Researcher: The target is the effector-associated constant component EACC1, from an unclassified Streptomyces.

Target sequence: MSELTIRFDGDDQEVAAHVKSLVGYLKDTEKLARAKIEAVKKPTKPGQMGGLEDFLRMFAEDPRVFIAALGMVGGWMNWLTPRRAPENFTVSVTCPNGAVISGTVRSAADASRLQEQLRRDCLPCEGAG

Starting binder: SKEEEEAEKLEREIFGFGYRRFGRKMKREEKEKGITKEDRKEFERGMRKNRRNFRKDMRALIRAEAQ

Predicted complex (target, then binder):
Amino acid sequence: MSELTIRFDGDDQEVAAHVKSLVGYLKDTEKLARAKIEAVKKPTKPGQMGGLEDFLRMFAEDPRVFIAALGMVGGWMNWLTPRRAPENFTVSVTCPNGAVISGTVRSAADASRLQEQLRRDCLPCEGAG
Amino acid sequence: SKEEEEAEKLEREIFGFGYRRFGRKMKREEKEKGITKEDRKEFERGMRKNRRNFRKDMRALIRAEAQ
């Protein structure tokens, strides 16, 4: 039912680190949530062993699982904000309805604001009717 | 109700189990990176807010499916 992608701005190494971190966090609960979570890699250059992680894709047929995953993304952003460097990382979420929600996360307030926007605009609830 | 019971089960698995995993990472980073007890308290506050929001969103979903 629901597909979601998450992208980050930054240099290639920083983006790959964020993707790996979020995928690792989400996969720890994957069997509980029954979502499929994939790190999509960049195309490789000749002679290069495997590409860096580029963005995250998640598939969830059950909307309850989808809501759970968004909550976990929120928790992950909260965990990052006290220790982030560089101070401005930008996350972009493409929701199942095609909406793109993005924001720069520099503080807990930014993370909270982005989470509220995701909850408002990205969830498959009665607001879609 | 059955739908409410399933939502509560998901809540416990995500915010109980996932929270414990974050707690282990936070403890490791406290030793290595100097994360303070105040940082941990702020994280716990944020997670409680996320848990509340999860409950709200699940109830909204259940209402929408019942129509």
């Amino acid at each position: 039912m629901s597909e979601l992608t998450i992208r980050f701005d930054g240099d290639d190494q920083e983006v790959a680190a964020h993707v790996k971190s979020l995928v690792g966090y989400l996969k720890d609960t994957e069997k509980l949530a029954r979502a499929k979570i994939e790190a999509v890699k960049k195309p490789t250059k000749p002679g290069q062993m495997g590409g860096l992680e580029d963005f995250l894709r998640m598939f969830a047929e059950d909307p309850r699982v989808f809501i759970a995953a968004l909550g976990m993304v929120g928790g992950w952003m909260n965990w990052l904000t006290p220790r982030r460097a560089p101070e401005n990382f930008t996350v972009s979420v493409t929701c199942p309805n095609g909406a793109v929600i993005s924001g720069t996360v520099r503080s807990a307030a930014d993370a909270s604001r982005l989470q509220e926007q995701l909850r408002r605009d990205c969830l498959p609830c009665e607001g879609a009717g | 109700s059955k739908e409410e019971e399933e939502a509560e089960k998901l809540e416990r698995e995500i915010f109980g189990f996932g929270y414990r995993r974050f707690g282990r990472k936070m403890k490791r980073e406290e030793k290595e990176k100097g994360i303070t007890k105040e940082d941990r308290k702020e994280f716990e506050r944020g997670m409680r807010k996320n848990r509340r929001n999860f409950r709200k969103d699940m109830r909204a979903l259940i209402r929408a499916e019942a129509q």

Modeller: Every outcome here is computed from predicted structures, and nothing is measured.

Researcher: What does changing the binder's arginine 21 to lysine do?

Modeller: It makes no appreciable difference in silico, so the starting design remains the incumbent. Either positive side chain forms a salt bridge from the binder's first helix to the target's Asp28.

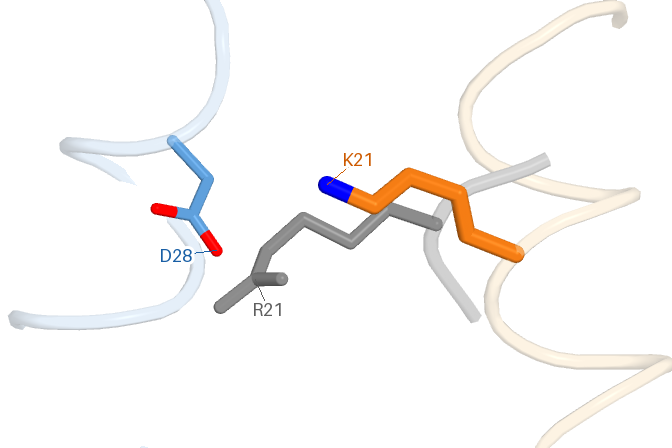
Arginine 21 to lysine beside target Asp28, with the old side chain gray, the new one orange and target residues blue. Here and below, any dashes link polar atoms that lie close in one sampled model; the text follows the consensus of the predictions, so the two can differ.

Researcher: And glutamate 13 to aspartate?

Modeller: That is a predicted gain, and the mutant becomes the incumbent. Glu13, in the first helix, only grazes target Leu32, whereas Asp13 rests against target Lys31. The shorter acid may sit better beside that positive side chain.

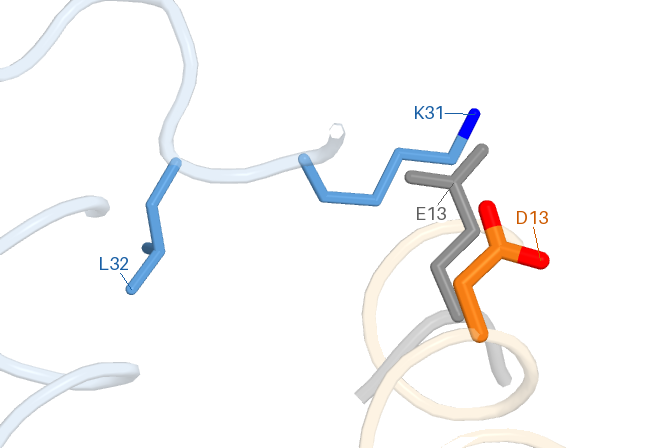
Glutamate 13 to aspartate, with target Lys31 and Leu32.

Researcher: What about glycine 18 to methionine?

Modeller: The predicted gain is large, and Met18 is carried forward. Glycine has no side chain and scarcely reaches target Tyr25. Methionine extends from the first helix to target Gly71 and Met72, probably filling an empty space with flexible, nonpolar bulk. Nearby, binder Ile14 picks up target Lys31, and binder Phe17 meets target Tyr25 and Asp28.

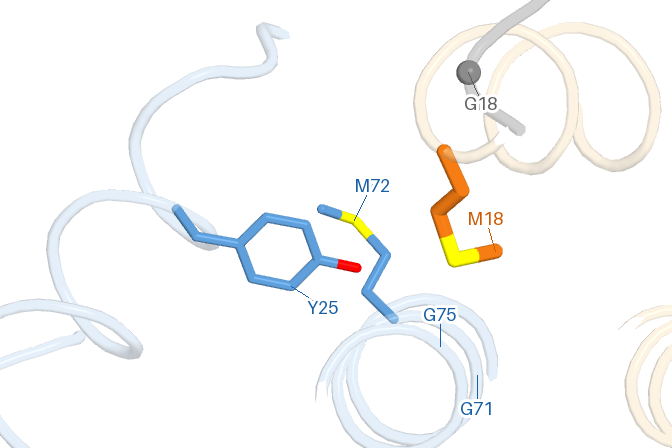
Glycine 18 to methionine, with the old binder laid onto the new pose, near target Tyr25, Gly71, Met72 and Gly75.

Researcher: Suppose we pair methionine 18 to valine with leucine 61 to isoleucine.

Modeller: This mutant underperforms in silico and is dropped. Val18 keeps target Met72 but trades Gly71 for Gly75. In the second helix, Ile61 meets the same target residues as leucine: Pro63, Arg64 and Ile67. Binder Lys49 also loses a salt bridge to target Glu116. Valine's shorter reach may matter, but neither mutation is tested alone.

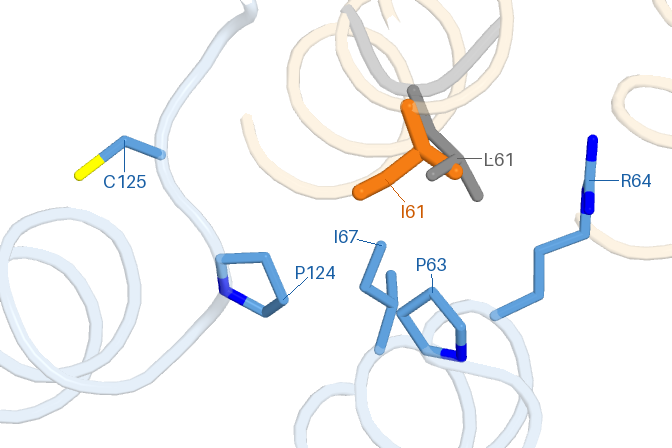
Leucine 61 to isoleucine, with target Pro63, Arg64 and Ile67.

Researcher: How does glutamate 29 to aspartate fare?

Modeller: About level with the incumbent, so Glu29 stays. Late in the first helix, both acids form a salt bridge with target Arg83. Aspartate also lies against that arginine, without evident benefit.

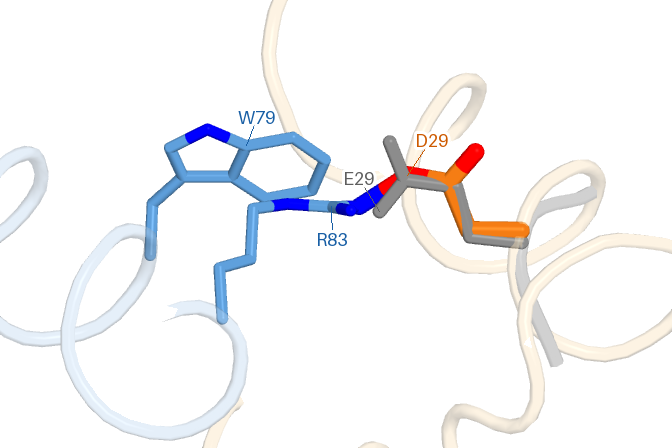
Glutamate 29 to aspartate, with target Trp79 and Arg83.

Researcher: And phenylalanine 54 to arginine?

Modeller: A large predicted loss, so phenylalanine is retained. Its ring, on the second helix, sits against target Ile67 and Ala68, while arginine only brushes those residues and Gly71. A charged group is probably a poor substitute on this nonpolar patch. Binder Met18 also loses contact with target Gly71.

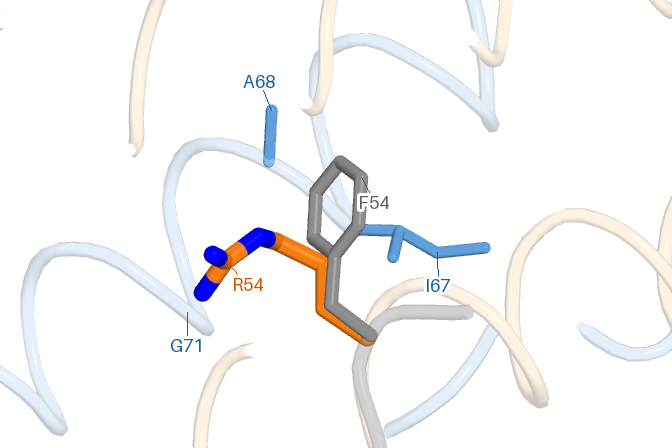
Phenylalanine 54 to arginine, with target Ile67, Ala68 and Gly71.

Researcher: What happens with a charge reversal, glutamate 29 to lysine?

Modeller: The prediction hardly moves, and the incumbent stands. The salt bridge to target Arg83 goes, but lysine lies along target Trp79 and Arg83 and hydrogen bonds to the tryptophan's backbone. Those contacts may compensate.

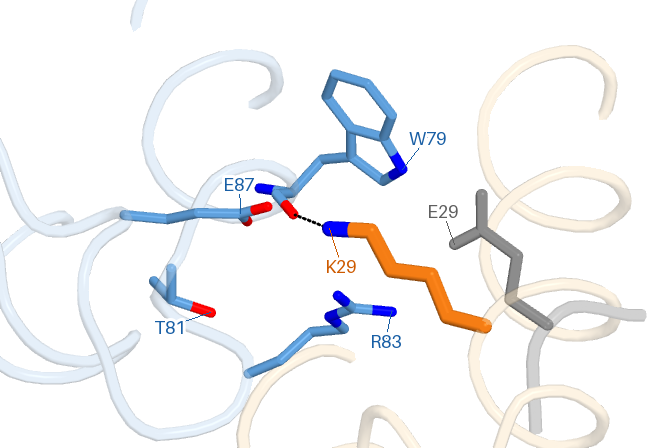
Glutamate 29 to lysine, with target Trp79, Thr81, Arg83 and Glu87.

Researcher: What about methionine 47 to alanine?

Modeller: It is roughly neutral in silico and is not adopted. Met47, in the second helix, only skims target Gly75 and Asn78, and alanine still skims Asn78. There seems to be little packing to lose.

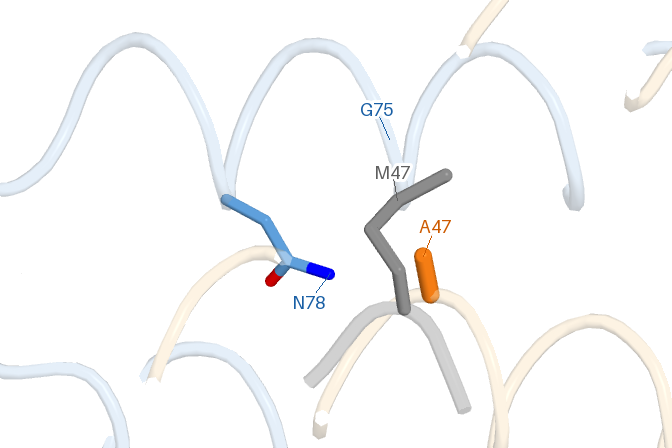
Methionine 47 to alanine, with target Gly75 and Asn78.

Researcher: And phenylalanine 22 to leucine?

Modeller: This mutant outperforms the incumbent in silico and replaces it. From the first helix, Leu22 keeps target Tyr25, Gly75 and Trp79 while giving up Trp76. Elsewhere, binder Arg21 settles against target Asp28, binder Met26 reaches target Pro82, and binder Lys49 hydrogen bonds to target Ser112. A smaller hydrophobic residue among the target's aromatic rings may let the surrounding surfaces fit better.

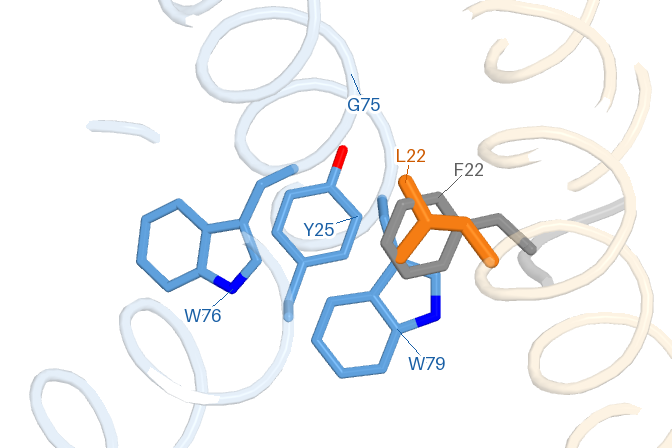
Phenylalanine 22 to leucine, with target Tyr25, Gly75, Trp76 and Trp79.

Researcher: What does leucine 10 to phenylalanine do?

Modeller: It brings neither a predicted gain nor a loss, so Leu10 remains. Early in the first helix, leucine touches target Lys31, and the ring adds target Arg64 and Ala68. Touching more of the target does not necessarily improve a design.

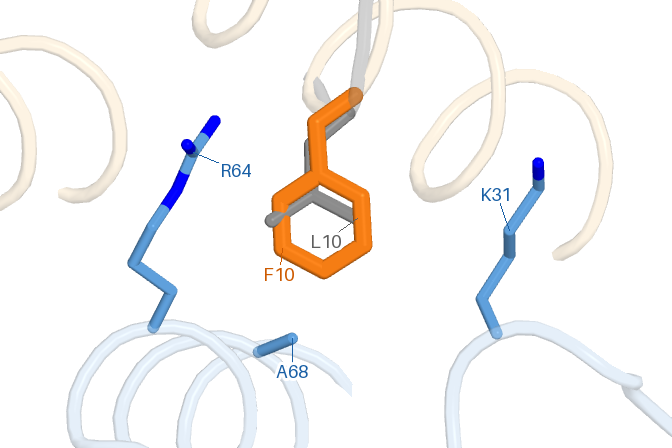
Leucine 10 to phenylalanine, with target Lys31, Arg64 and Ala68.

Researcher: How about glutamate 29 to aspartate on the present incumbent?

Modeller: Here it gives a predicted loss and is set aside. The salt bridge to target Arg83 survives, while binder Met47 loses its contact with target Gly75. The local contacts don't explain the result. The same mutation is neutral with Phe22 in the binder, so its effect may depend on the background.

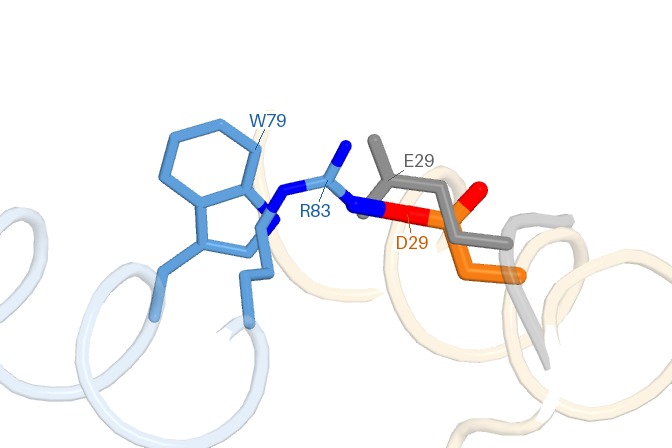
Glutamate 29 to aspartate, beside target Trp79 and Arg83.

Researcher: And methionine 18 to alanine together with leucine 61 to phenylalanine?

Modeller: The pair underperforms by a wide margin in silico, and neither is kept. Ala18 touches target Tyr25 but loses Gly71 and Met72, while Phe61 retains target Pro63, Arg64 and Ile67. Among other shifts, binder Phe17 comes off target Tyr25. Removing methionine's bulk is a plausible cause, given its advantage over glycine, but the larger residue at 61 could contribute.

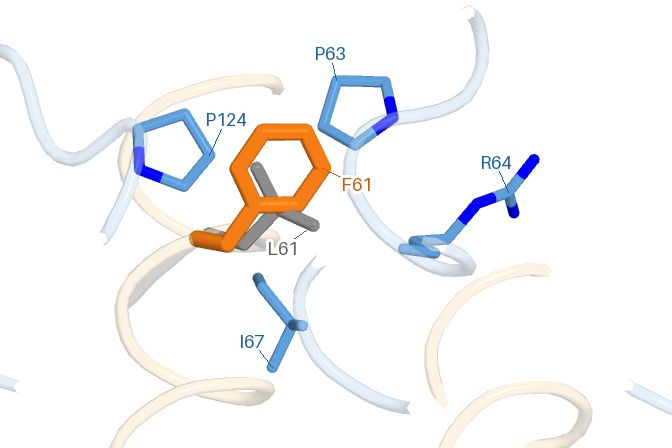
Leucine 61 to phenylalanine, with target Pro63, Arg64, Ile67 and Pro124.

Researcher: What about isoleucine 14 to leucine?

Modeller: Essentially a tie, which leaves Ile14 in place. Both isomers reach from the first helix to target Lys31, Ala68 and Met72, so this site appears to tolerate either branching pattern.

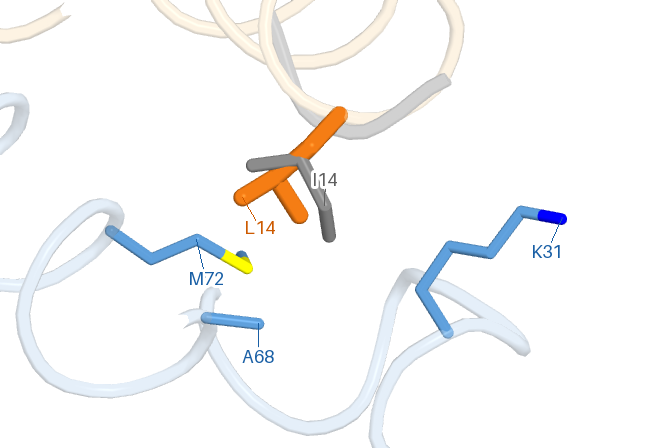
Isoleucine 14 to leucine, with target Lys31, Ala68 and Met72.

Researcher: Suppose we combine leucine 22 to isoleucine with alanine 60 to tryptophan.

Modeller: The result is a predicted loss, and the incumbent holds. Ile22 keeps target Tyr25 and Trp79 but loses Gly75. In the second helix, Trp60 reaches target Pro124 and Cys125, where alanine has no consistent partner. Binder Met26 and Asp39 both leave target Pro82, and hydrogen bonds along the second helix rearrange. Either mutation could be responsible.

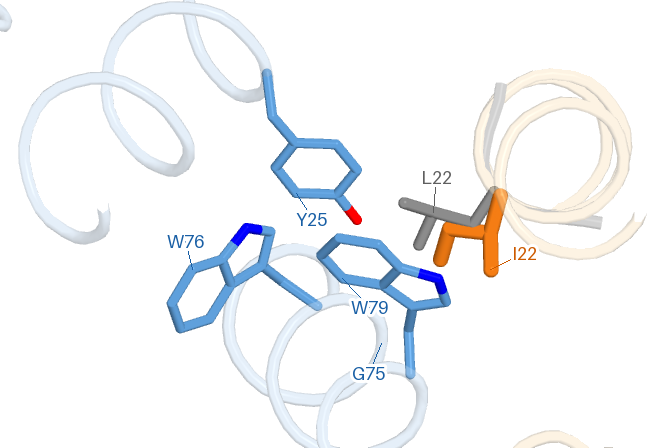
Leucine 22 to isoleucine, with target Tyr25, Gly75, Trp76 and Trp79.

Researcher: And arginine 21 to tyrosine?

Modeller: Little changes in silico, so Arg21 stays. Tyrosine lies against target Tyr25 and Asp28 as arginine does, but cannot form the salt bridge to Asp28. That charge pair therefore seems dispensable.

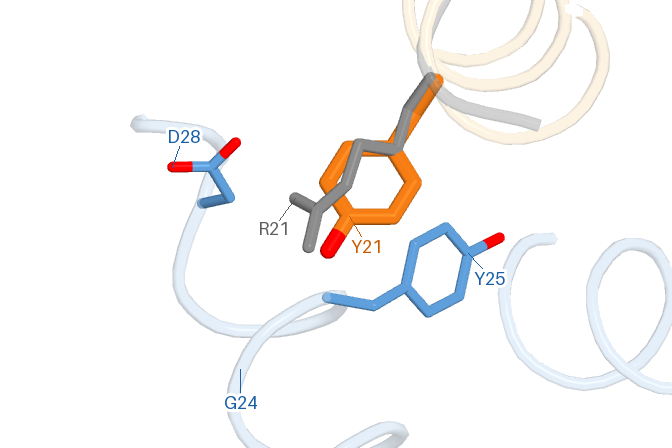
Arginine 21 to tyrosine, with target Gly24, Tyr25 and Asp28.

Researcher: How does phenylalanine 54 to glutamate fare?

Modeller: It underperforms heavily in silico and is discarded. The ring's packing against target Ile67 and Ala68 gives way to glancing contact, and binder Ile14 also loses target Ala68. Since both charges do badly here, the likely cause is the loss of a large nonpolar surface.

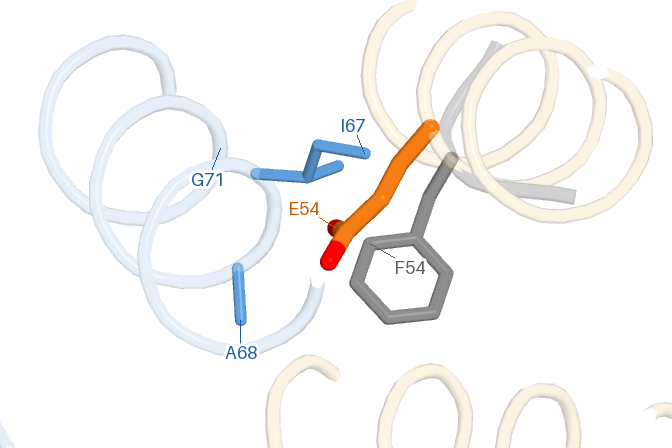
Phenylalanine 54 to glutamate, with target Ile67, Ala68 and Gly71.

Researcher: What about glutamate 29 to aspartate with aspartate 57 to serine?

Modeller: Together they yield a predicted gain, and both are carried forward. Asp29 preserves the salt bridge to target Arg83. In the second helix, Ser57 keeps target Ile67, loses Leu123, and rests against Arg119 in place of a salt bridge. Binder Lys56 now touches that arginine too. Asp29 alone is neutral or unfavorable, the latter on this same incumbent, which points to serine or the combination. Removing a charge beside the target's nonpolar Ile67 may help.

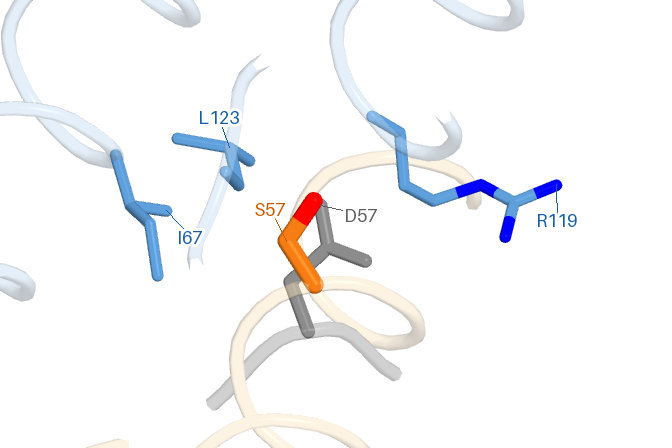
Aspartate 57 to serine, with target Ile67, Arg119 and Leu123.

Researcher: Which design is best overall?

Modeller: That mutant, with a large predicted gain over the start and a confidently modelled interface. It carries Asp13, Met18, Leu22, Asp29 and Ser57.

Final binder: SKEEEEAEKLERDIFGFMYRRLGRKMKRDEKEKGITKEDRKEFERGMRKNRRNFRKSMRALIRAEAQ

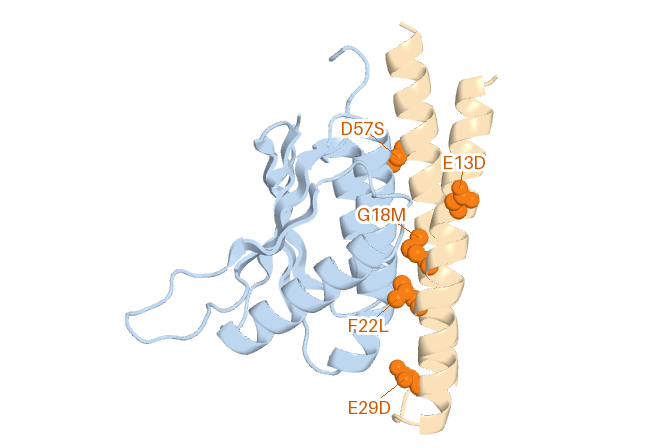
The final complex, with the target pale blue, the binder pale orange and side chains that differ from the start as orange spheres.

Researcher: So what does this target want from a binder?

Modeller: The predictions favor nonpolar side chains along the target helix that includes Ile67 through Trp79. The clearest cases are binder Phe54 against target Ile67 and the long Met18 against target Gly71 and Met72. At binder position 22, leucine suits the space by target Tyr25 and Trp79 better than phenylalanine, while position 14 accepts isoleucine or leucine. Around that core, they favor a short acid at 13 near target Lys31, and serine at 57, at least alongside Asp29.

Binder positions 10, 21 and 47 tolerate the substitutions tried, and 29 tolerates a charge reversal, so individual salt bridges appear less important than the central packing. The predictions argue most strongly against a charge at 54. They also disfavor small residues at 18, although the evidence for alanine and valine comes only from double mutants.